The target was a carrier domain-containing protein from a Flavobacteriales bacterium.

Target sequence: MGIHSNKILIQTEIMTKEDFFNQVEELLELEGELETNADTSIEDILEIDSLGHITLISLIKDSFGVEIKAEDFSQFDTLEDIVSKIGEANFA

Starting binder sequence: SRRARVLLRIVDDMRDFIRRRVRDREFAAFLVELINDFRRRVERVAARPGATRERYVRMFGNFVPIIVNLMEEHGVPEEIIERVERFYEAFASQ

Folding the sequences together gives this model.
């Protein structure tokens, strides 16, 4: 009888804030459009379409296991606010 | 560019497939909205000089999993989801 009766896949890679901002930049196709960092305005990057919101929700869920609702985005001013919602302890 | 036109045609075919096969009309309309958003992003990138084939493959490769995950969460039959994945494979193999 094996010791693996209940196997759970655990995410072992810990992402830095910079890694997160780089992923946001790539997935939202922001390269060459604007600088993507802690001060980046949520309105500037997400107001334009639903795909932007879904993309960011998916990234955060996949990378951190944190669920953010689409309605929560009205409460965020910058990417740092999203970092705070995820939890600073979840970043390297 | 020629690569962008190929991608836009495949994206349009994928949109038509989803309209036909995803039976929940509200959910299908939501997926179509996301596909139209992606289509607009491809058009924006194509309007700039110098976009490479690799960029379009990366863009589509980042987009299709979003659609697939939504379809899985919604309970869309696996057969339909596999067909959506094949649109990406068709583009990436060219």
């Amino acid at each position: 009888m094996g010791i693996h009766s209940n196997k759970i896949l655990i995410q072992t890679e810990i992402m830095t804030k910079e890694d997160f901002f780089n992923q946001v930049e790539e997935l939202l196709e922001l390269e060459g459009e604007l600088e993507t960092n802690a001060d980046t305005s949520i309105e500037d990057i997400l107001e334009i379409d639903s795909l932007g919101h879904i993309t960011l929700i998916s990234l955060i869920k996949d990378s951190f296991g944190v669920e953010i609702k689409a309605e929560d985005f009205s409460q965020f001013d910058t990417l740092e606010d999203i970092v705070s919602k995820i939890g600073e302890a979840n970043f390297a | 560019s020629r690569r962008a036109r190929v991608l836009l045609r495949i994206v349009d075919d994928m949109r038509d497939f989803i309209r036909r096969r995803v039976r929940d009309r509200e959910f299908a309309a939501f997926l179509v909205e996301l596909i139209n958003d992606f289509r607009r992003r491809v058009e924006r990138v194509a309007a700039r000089p110098g976009a490479t084939r690799e960029r379009y493959v990366r863009m589509f490769g980042n987009f299709v999993p979003i659609i697939v995950n939504l379809m899985e969460e919604h309970g869309v039959p696996e057969e339909i989801i596999e067909r959506v994945e094949r649109f990406y494979e068709a583009f990436a193999s060219q």

Every structure and outcome described here was predicted by computation, with no binding measurements behind it.

## Trial 1: R40E/L70E

The first trial made two mutations, R40E/L70E. The binder's Arg40, in helix 2, had formed a salt bridge with the target's Asp49, while Leu70, in helix 3, had only grazed the target's Ile54.

Predicted affinity fell. Glu40 found no stable partner, and Glu70 stayed at the fringe of Ile54. The lost salt bridge or the new charge beside a hydrophobic residue could have been responsible, but the trial did not separate them.

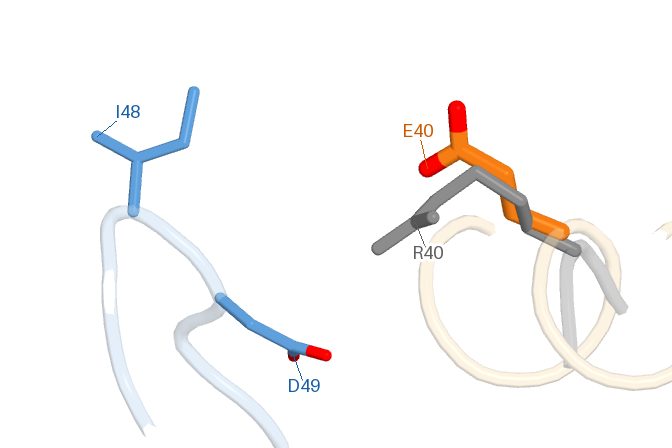
R40E near the target's Ile48 and Asp49, with the old side chain in gray, the new one in orange and target residues in blue. The close-ups each come from a single predicted structure, whose polar contacts are dashed; the description keeps to bonds found in a majority of the models.

## Trial 2: D37E/N69D

Asp37, in helix 2, had rested against the target's Asp49 and Leu51 and hydrogen-bonded to the backbone of Ser50 and Leu51, with its negative charge close to that of Asp49. Asn69, in helix 3, had made no lasting contact.

D37E/N69D came out behind the starting design in the prediction. Glu37 kept the same contacts, including the charge conflict, and Asp69 remained unengaged. Hydrogen bonds from the binder's Glu33 to the target's Ser50, and from Arg44 to the target's Glu29 backbone, disappeared. The longer acid may have disturbed the fit without relieving the repulsion.

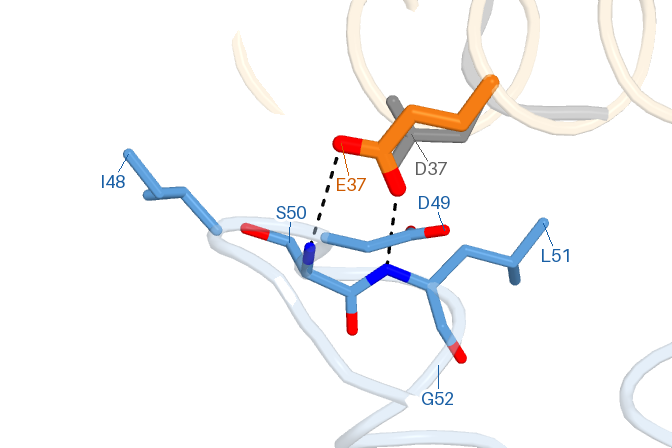
D37E beside the target's Asp49, Ser50 and Leu51.

## Trial 3: D37G/R48L/I66L

D37G/R48L/I66L again replaced the aspartate next to the target's Asp49. It also changed the binder's loop residue Arg48, which had formed a salt bridge with the target's Glu33, and Ile66 in helix 3, which had leaned on the target's Leu51 and Thr55.

The predicted effect was positive, and all three mutations were carried forward. Gly37 only brushed Asp49 and Leu51, Leu48 lay against Glu33, and Leu66 met Ile54. The binder's Arg40 and Arg44 gained packing against Asp49 and Glu33, respectively, and Arg55 bonded to the target's Glu31 backbone, although Arg41 lost its bond to the Leu27 backbone. Removing an acid from beside Asp49 plausibly helped, but no mutation was tested alone.

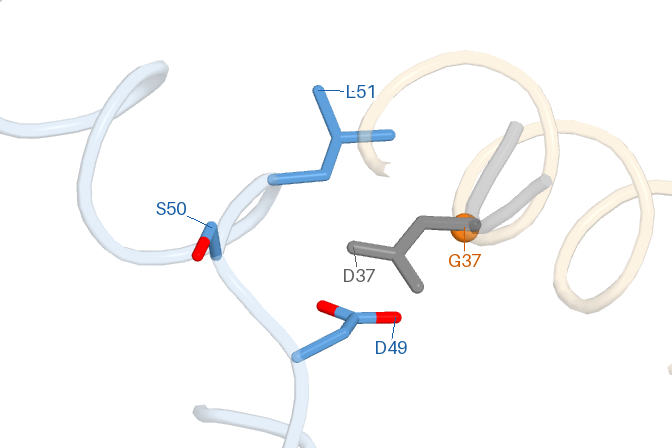
D37G with the target's Asp49, Ser50 and Leu51.

## Trial 4: R40H/F63D

In the best design so far, Arg40 both packed and paired its charge with the target's Asp49, and Phe63, in helix 3, sat against the target's Leu51.

With R40H/F63D, predicted affinity fell sharply, and the binder could not be placed reliably. No new contacts could be read. Replacing an aromatic partner of Leu51 with a carboxylate was a likely cause, since burying a charge is costly, though histidine may have contributed.

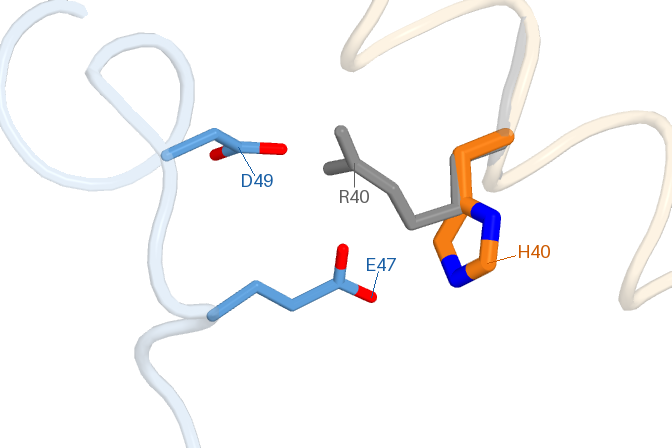
R40H near the target's Glu47 and Asp49, with the variant overlaid on the earlier design's pose.

## Trial 5: R40E/E85R

R40E/E85R reversed two charges. Arg40 still held its salt bridge to the target's Asp49, and Glu85, in helix 4, had no steady contact with the target.

This pair came out ahead in the prediction and was kept. The binder shifted, and Glu40 hydrogen-bonded to the target's Ser50, while Arg85 stayed out of contact. The binder's Arg41 regained the Leu27 backbone, packed against Glu29 and bonded to Thr55. Its Phe30 let go of Ile54, and its Glu33 and Leu34 released Ser50.

R40E had also been part of trial 1, so its value apparently depended on context. Here Gly37 had replaced a nearby acid and Leu70 was intact, either of which might have mattered, as might Arg85.

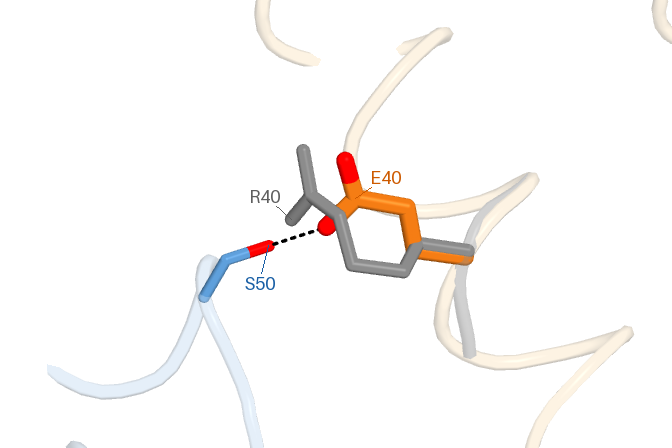
R40E beside the target's Ser50, with the old binder overlaid on the new pose.

## Trial 6: G37W/N62S

Gly37 had lightly touched the target's Ser50 and Leu51. Asn62, in helix 3, had hydrogen-bonded to the target's Glu26 and rested on Leu27.

The predicted effect of G37W/N62S was strongly negative, and no trustworthy pose emerged. Tryptophan probably needed more room than position 37 offered, and serine may have been too short to do the work of Asn62.

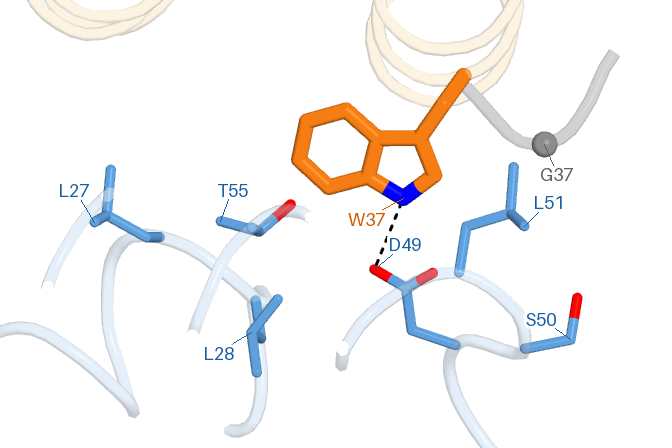
G37W among the target's Leu27, Leu28, Asp49, Ser50, Leu51 and Thr55.

## Trial 7: E43L/E72Q/S93A

E43L/E72Q/S93A changed one residue each in helices 2, 3 and 4. None of the three had been in steady contact with the target.

The variant finished behind the best design so far in the prediction. The new side chains made no contacts either, yet the pose moved. The binder's Phe30 returned to the target's Ile54, its Glu33 took over Ser50 from Glu40, and Arg41 lost Leu27 and Glu29. This resembled the arrangement before trial 5, but the contacts did not explain why it returned.

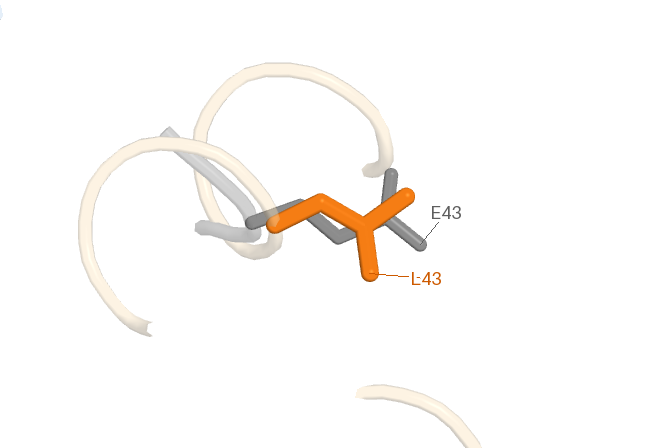
E43L, with no target residue near enough to be drawn.

## Trial 8: G37D/G61E/N62R

G37D/G61E/N62R put aspartate back where Gly37 had skimmed the target's Ser50 and Leu51. In helix 3, it replaced the unengaged Gly61 and also Asn62, the partner of the target's Glu26 and Leu27.

Predicted affinity dropped steeply. Asp37 recovered its backbone hydrogen bonds along with its conflict with Asp49. Arg62 formed a salt bridge with Glu26 and stayed on Leu27, while Glu61 found no partner. The binder's Glu40 again yielded Ser50 to its Glu33, and Arg41 lost Glu29 and Thr55. Renewed repulsion and these losses may have outweighed the added salt bridge.

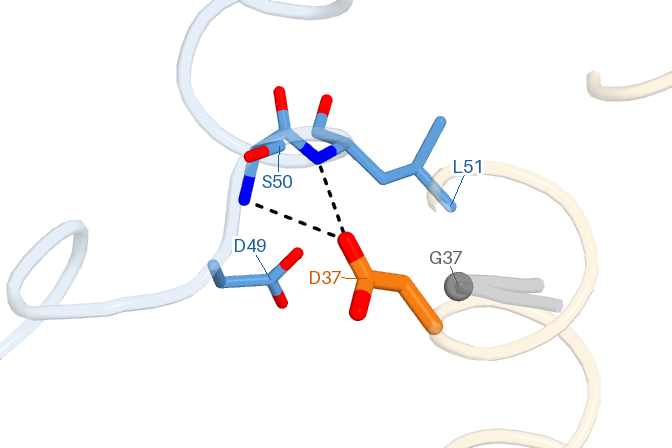
G37D next to the target's Asp49, Ser50 and Leu51.

## Trial 9: V45L/R58F

Val45, in helix 2, had packed against the target's Glu29. Arg58, in helix 3, had formed a salt bridge with that same residue while lying along Glu26.

V45L/R58F came out far behind in the prediction. Leu45 lost the contact, and Phe58 settled against Glu26 and Leu27. As the binder shifted, Glu40 lost Ser50 and Arg41 lost its hydrogen bonds to Leu27 and Thr55. An aromatic ring was probably a poor substitute for a positive charge on this acidic patch, and leucine may have fitted less well than valine.

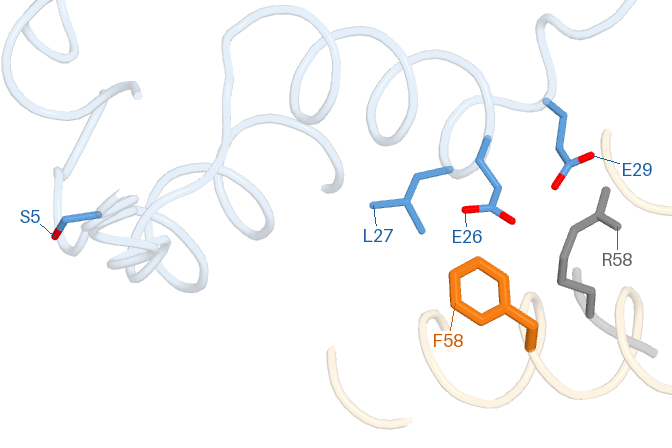
R58F with the target's Glu26, Leu27 and Glu29.

## Trial 10: E40Y/R44K/R85M

E40Y/R44K/R85M changed Glu40, bonded to the target's Ser50, the unengaged Arg85, and Arg44 in helix 2. Arg44 had hydrogen-bonded to the target's backbone at Leu28, Glu29 and Ile48, packed against Glu33 and Ile48, and formed salt bridges with Glu33 and Asp49.

The predicted effect was large and negative. The binder adopted a different pose, with Tyr40 against Asp49, Met85 out of contact and Lys44 holding only the Ile48 backbone. Lysine preserved the charge but presumably could not reproduce the hydrogen bonding of arginine's broad guanidinium group. Losing Glu40 may have added to the cost.

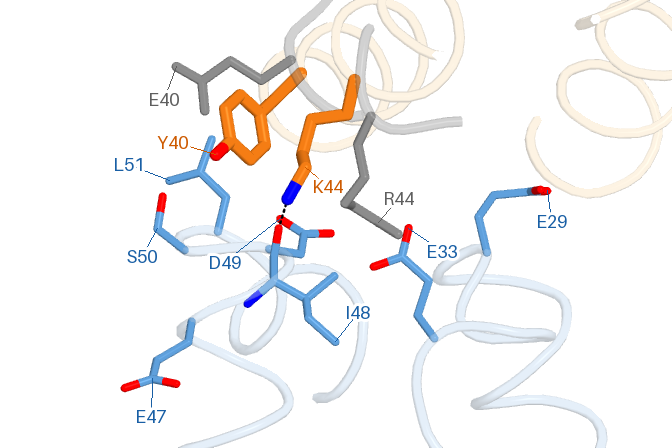
R44K/E40Y near the target's Glu29, Glu33, Ile48, Asp49 and Ser50.

## Trial 11: R44F/L48Y/L66Y

R44F/L48Y/L66Y introduced three aromatic rings. They replaced Arg44 with its polar network, Leu48 on the target's Glu33, and Leu66, which by then only grazed the target's Ser58.

Predicted affinity fell a long way, leaving no dependable pose. Phenylalanine could offer neither charge nor side-chain hydrogen bonds to the oxygens around position 44, a likely explanation, although the tyrosines could also have crowded the interface.

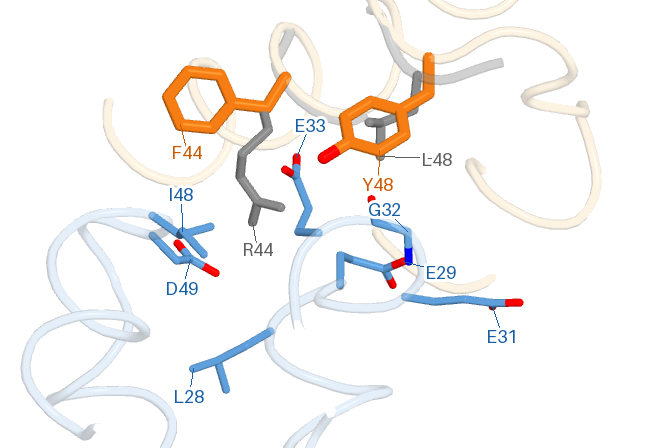
R44F/L48Y near the target's Leu28, Glu29, Glu33, Ile48 and Asp49, with the variant overlaid on the earlier design's pose.

## Trial 12: G37P/E40R/R85E

G37P/E40R/R85E undid trial 5 and put proline in place of Gly37, at the edge of the target's Ser50 and Leu51. Glu40 had been bonded to Ser50, and Arg85 had been free of the target.

The prediction placed this variant well behind. Pro37 packed against Leu51, but Arg40 did not recover its salt bridge, and Glu85 touched nothing. Despite some new contacts, including a salt bridge from Arg58 to the target's Glu31, Arg41 lost Thr55 and Arg44 lost the Leu28 and Ile48 backbones. Proline may have distorted helix 2, compounding the reversal of an earlier gain.

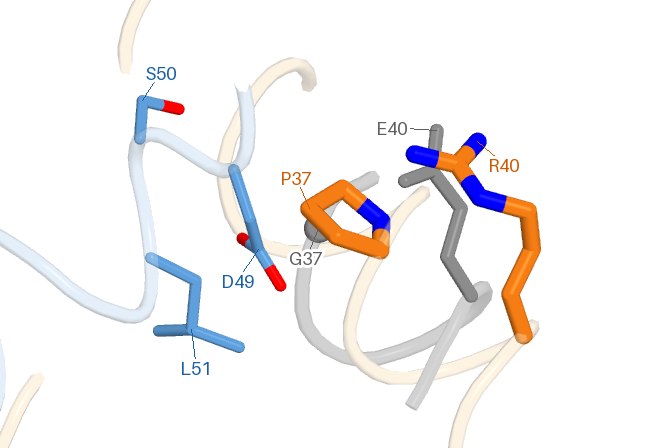
G37P/E40R beside the target's Asp49, Ser50 and Leu51.

## Trial 13: F38W/L48N/R58L

Before F38W/L48N/R58L, Phe38 in helix 2 had just reached the target's Leu51, Leu48 had rested on Glu33, and Arg58 had engaged Glu26 and Glu29.

The predicted effect was heavily negative. None of the replacements held a steady contact. The binder slid, moving Leu34 from the target's Leu51 to Thr55 and Ser58, and Arg41 also left Leu51. As in trial 9, losing the charge at position 58 may have loosened the hold, but the bulkier tryptophan and the polar asparagine were also suspects.

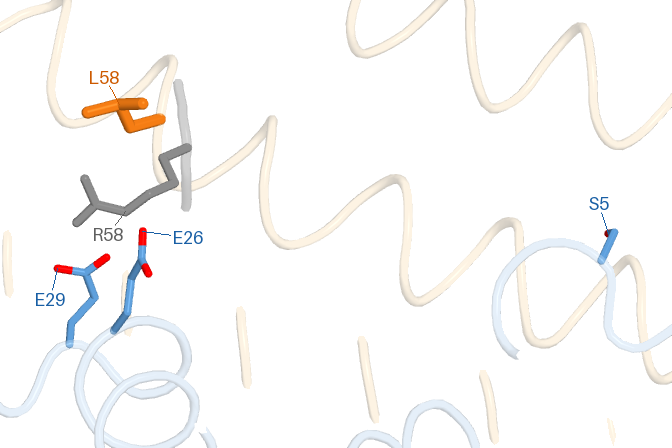
R58L near the target's Ser5, Glu26 and Glu29.

## Trial 14: N62M/R85Y

N62M/R85Y replaced Asn62, which had contacted the target's Glu26 and Leu27, and Arg85, which had no steady partner.

Predicted affinity declined. Met62 kept the packing on Leu27 but lost the hydrogen bond to Glu26, Tyr85 stayed unengaged, and the binder's Leu48 slipped off the target's Glu33. With the serine and arginine variants, this suggested that asparagine's size and polarity suited position 62, though each trial included other mutations.

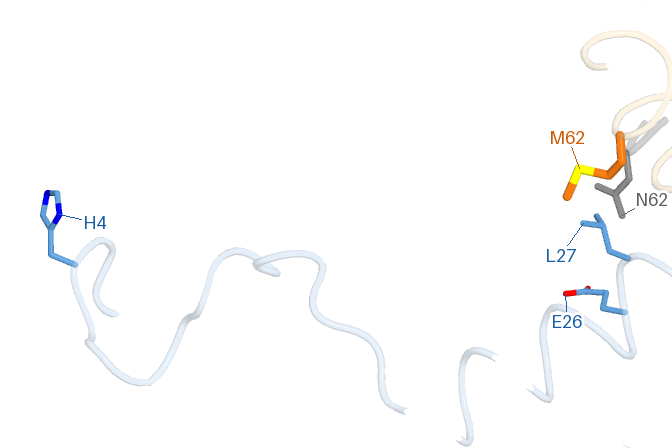
N62M with the target's His4, Glu26 and Leu27.

## Trial 15: P65N/R83Q/S93A

P65N/R83Q/S93A changed Pro65 in helix 3, and Arg83 and Ser93 in helix 4. None had held a lasting contact with the target.

Predicted affinity rose, and all three mutations were retained. The new residues also stayed out of contact, but the binder's Glu73 gained a salt bridge with the target's Lys61. Removing proline may have let helix 3 straighten and bring Glu73 within reach, although no variant isolated that effect.

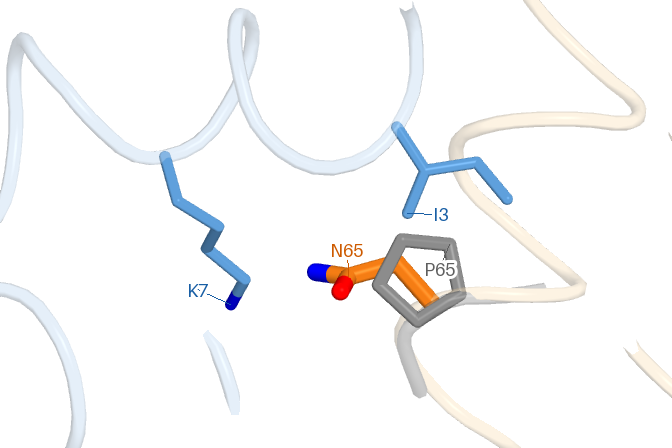
P65N with the target's Ile3 and Lys7.

## Trial 16: V45A/G61L/Y88F

V45A/G61L/Y88F shortened Val45, which had packed against the target's Glu29. Gly61 in helix 3 and Tyr88 in helix 4 had made no steady contacts.

The variant came out far behind the best design so far in the prediction. None of the new residues engaged the target, and the pose shifted. Arg41 lost Leu27 and Glu29, while Glu40 ceded Ser50 to the binder's Glu33 and ended up near the like charge of the target's Glu47. Both leucine and alanine at position 45 had now lost Glu29, suggesting that valine helped seat the binder, though the accompanying mutations could have contributed.

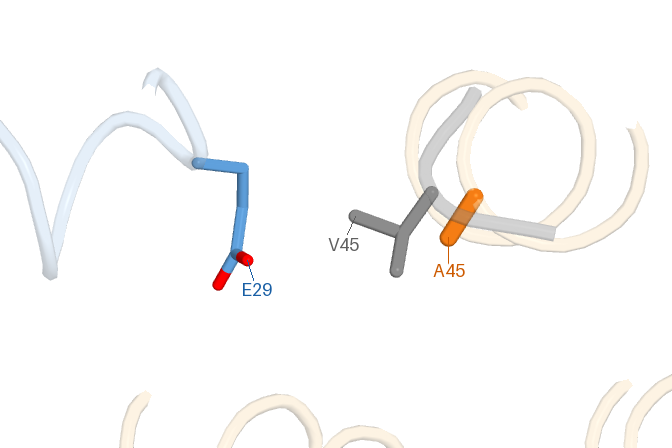
V45A beside the target's Glu29.

## What the predictions favored

The best design overall came from trial 15 and carried D37G/R40E/R48L/P65N/I66L/R83Q/E85R/S93A. Its predicted affinity was far above that of the start, and its interface was modelled with confidence.

Final binder sequence: SRRARVLLRIVDDMRDFIRRRVRDREFAAFLVELINGFRERVERVAALPGATRERYVRMFGNFVNLIVNLMEEHGVPEEIIEQVRRFYEAFAAQ

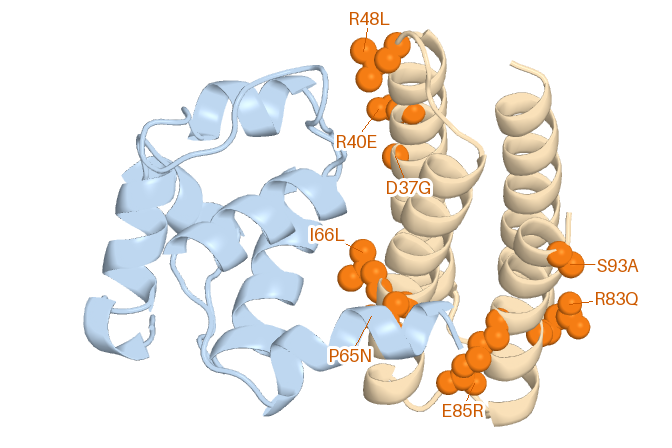
The final complex, with the target in pale blue, the binder in pale orange and side chains that differ from the start as orange spheres.

The predictions favored arginines facing the target's acidic residues and exposed backbone. The binder's Arg41 and Arg44 carried the center, reaching Asp49, Glu33, Thr55 and the backbone of Leu27 to Glu29 and Ile48. Arg55 and Arg58 paired with Glu29 and Glu26. Around them, Leu34 and Phe63 gave the target's Leu51 hydrophobic partners, Val45 and Met59 packed against Glu29, and Leu48 covered Glu33. Asn62 supplied a compact hydrogen bond donor for Glu26, and Glu73 met Lys61.

Glycine was the favored residue at position 37, and in that setting Glu40 could bond to the target's Ser50. A helix 3 without Pro65 was also part of the best combination. The predictions argued against an acid, tryptophan or proline at 37, a charge at 63, and replacing Arg44, Val45, Arg58 or Asn62, although all this evidence came from combined mutations. After trial 5, every variant in which the binder's Glu33 took Ser50 back from Glu40 came out behind, making that swap a useful warning sign even when the mutations lay outside the interface.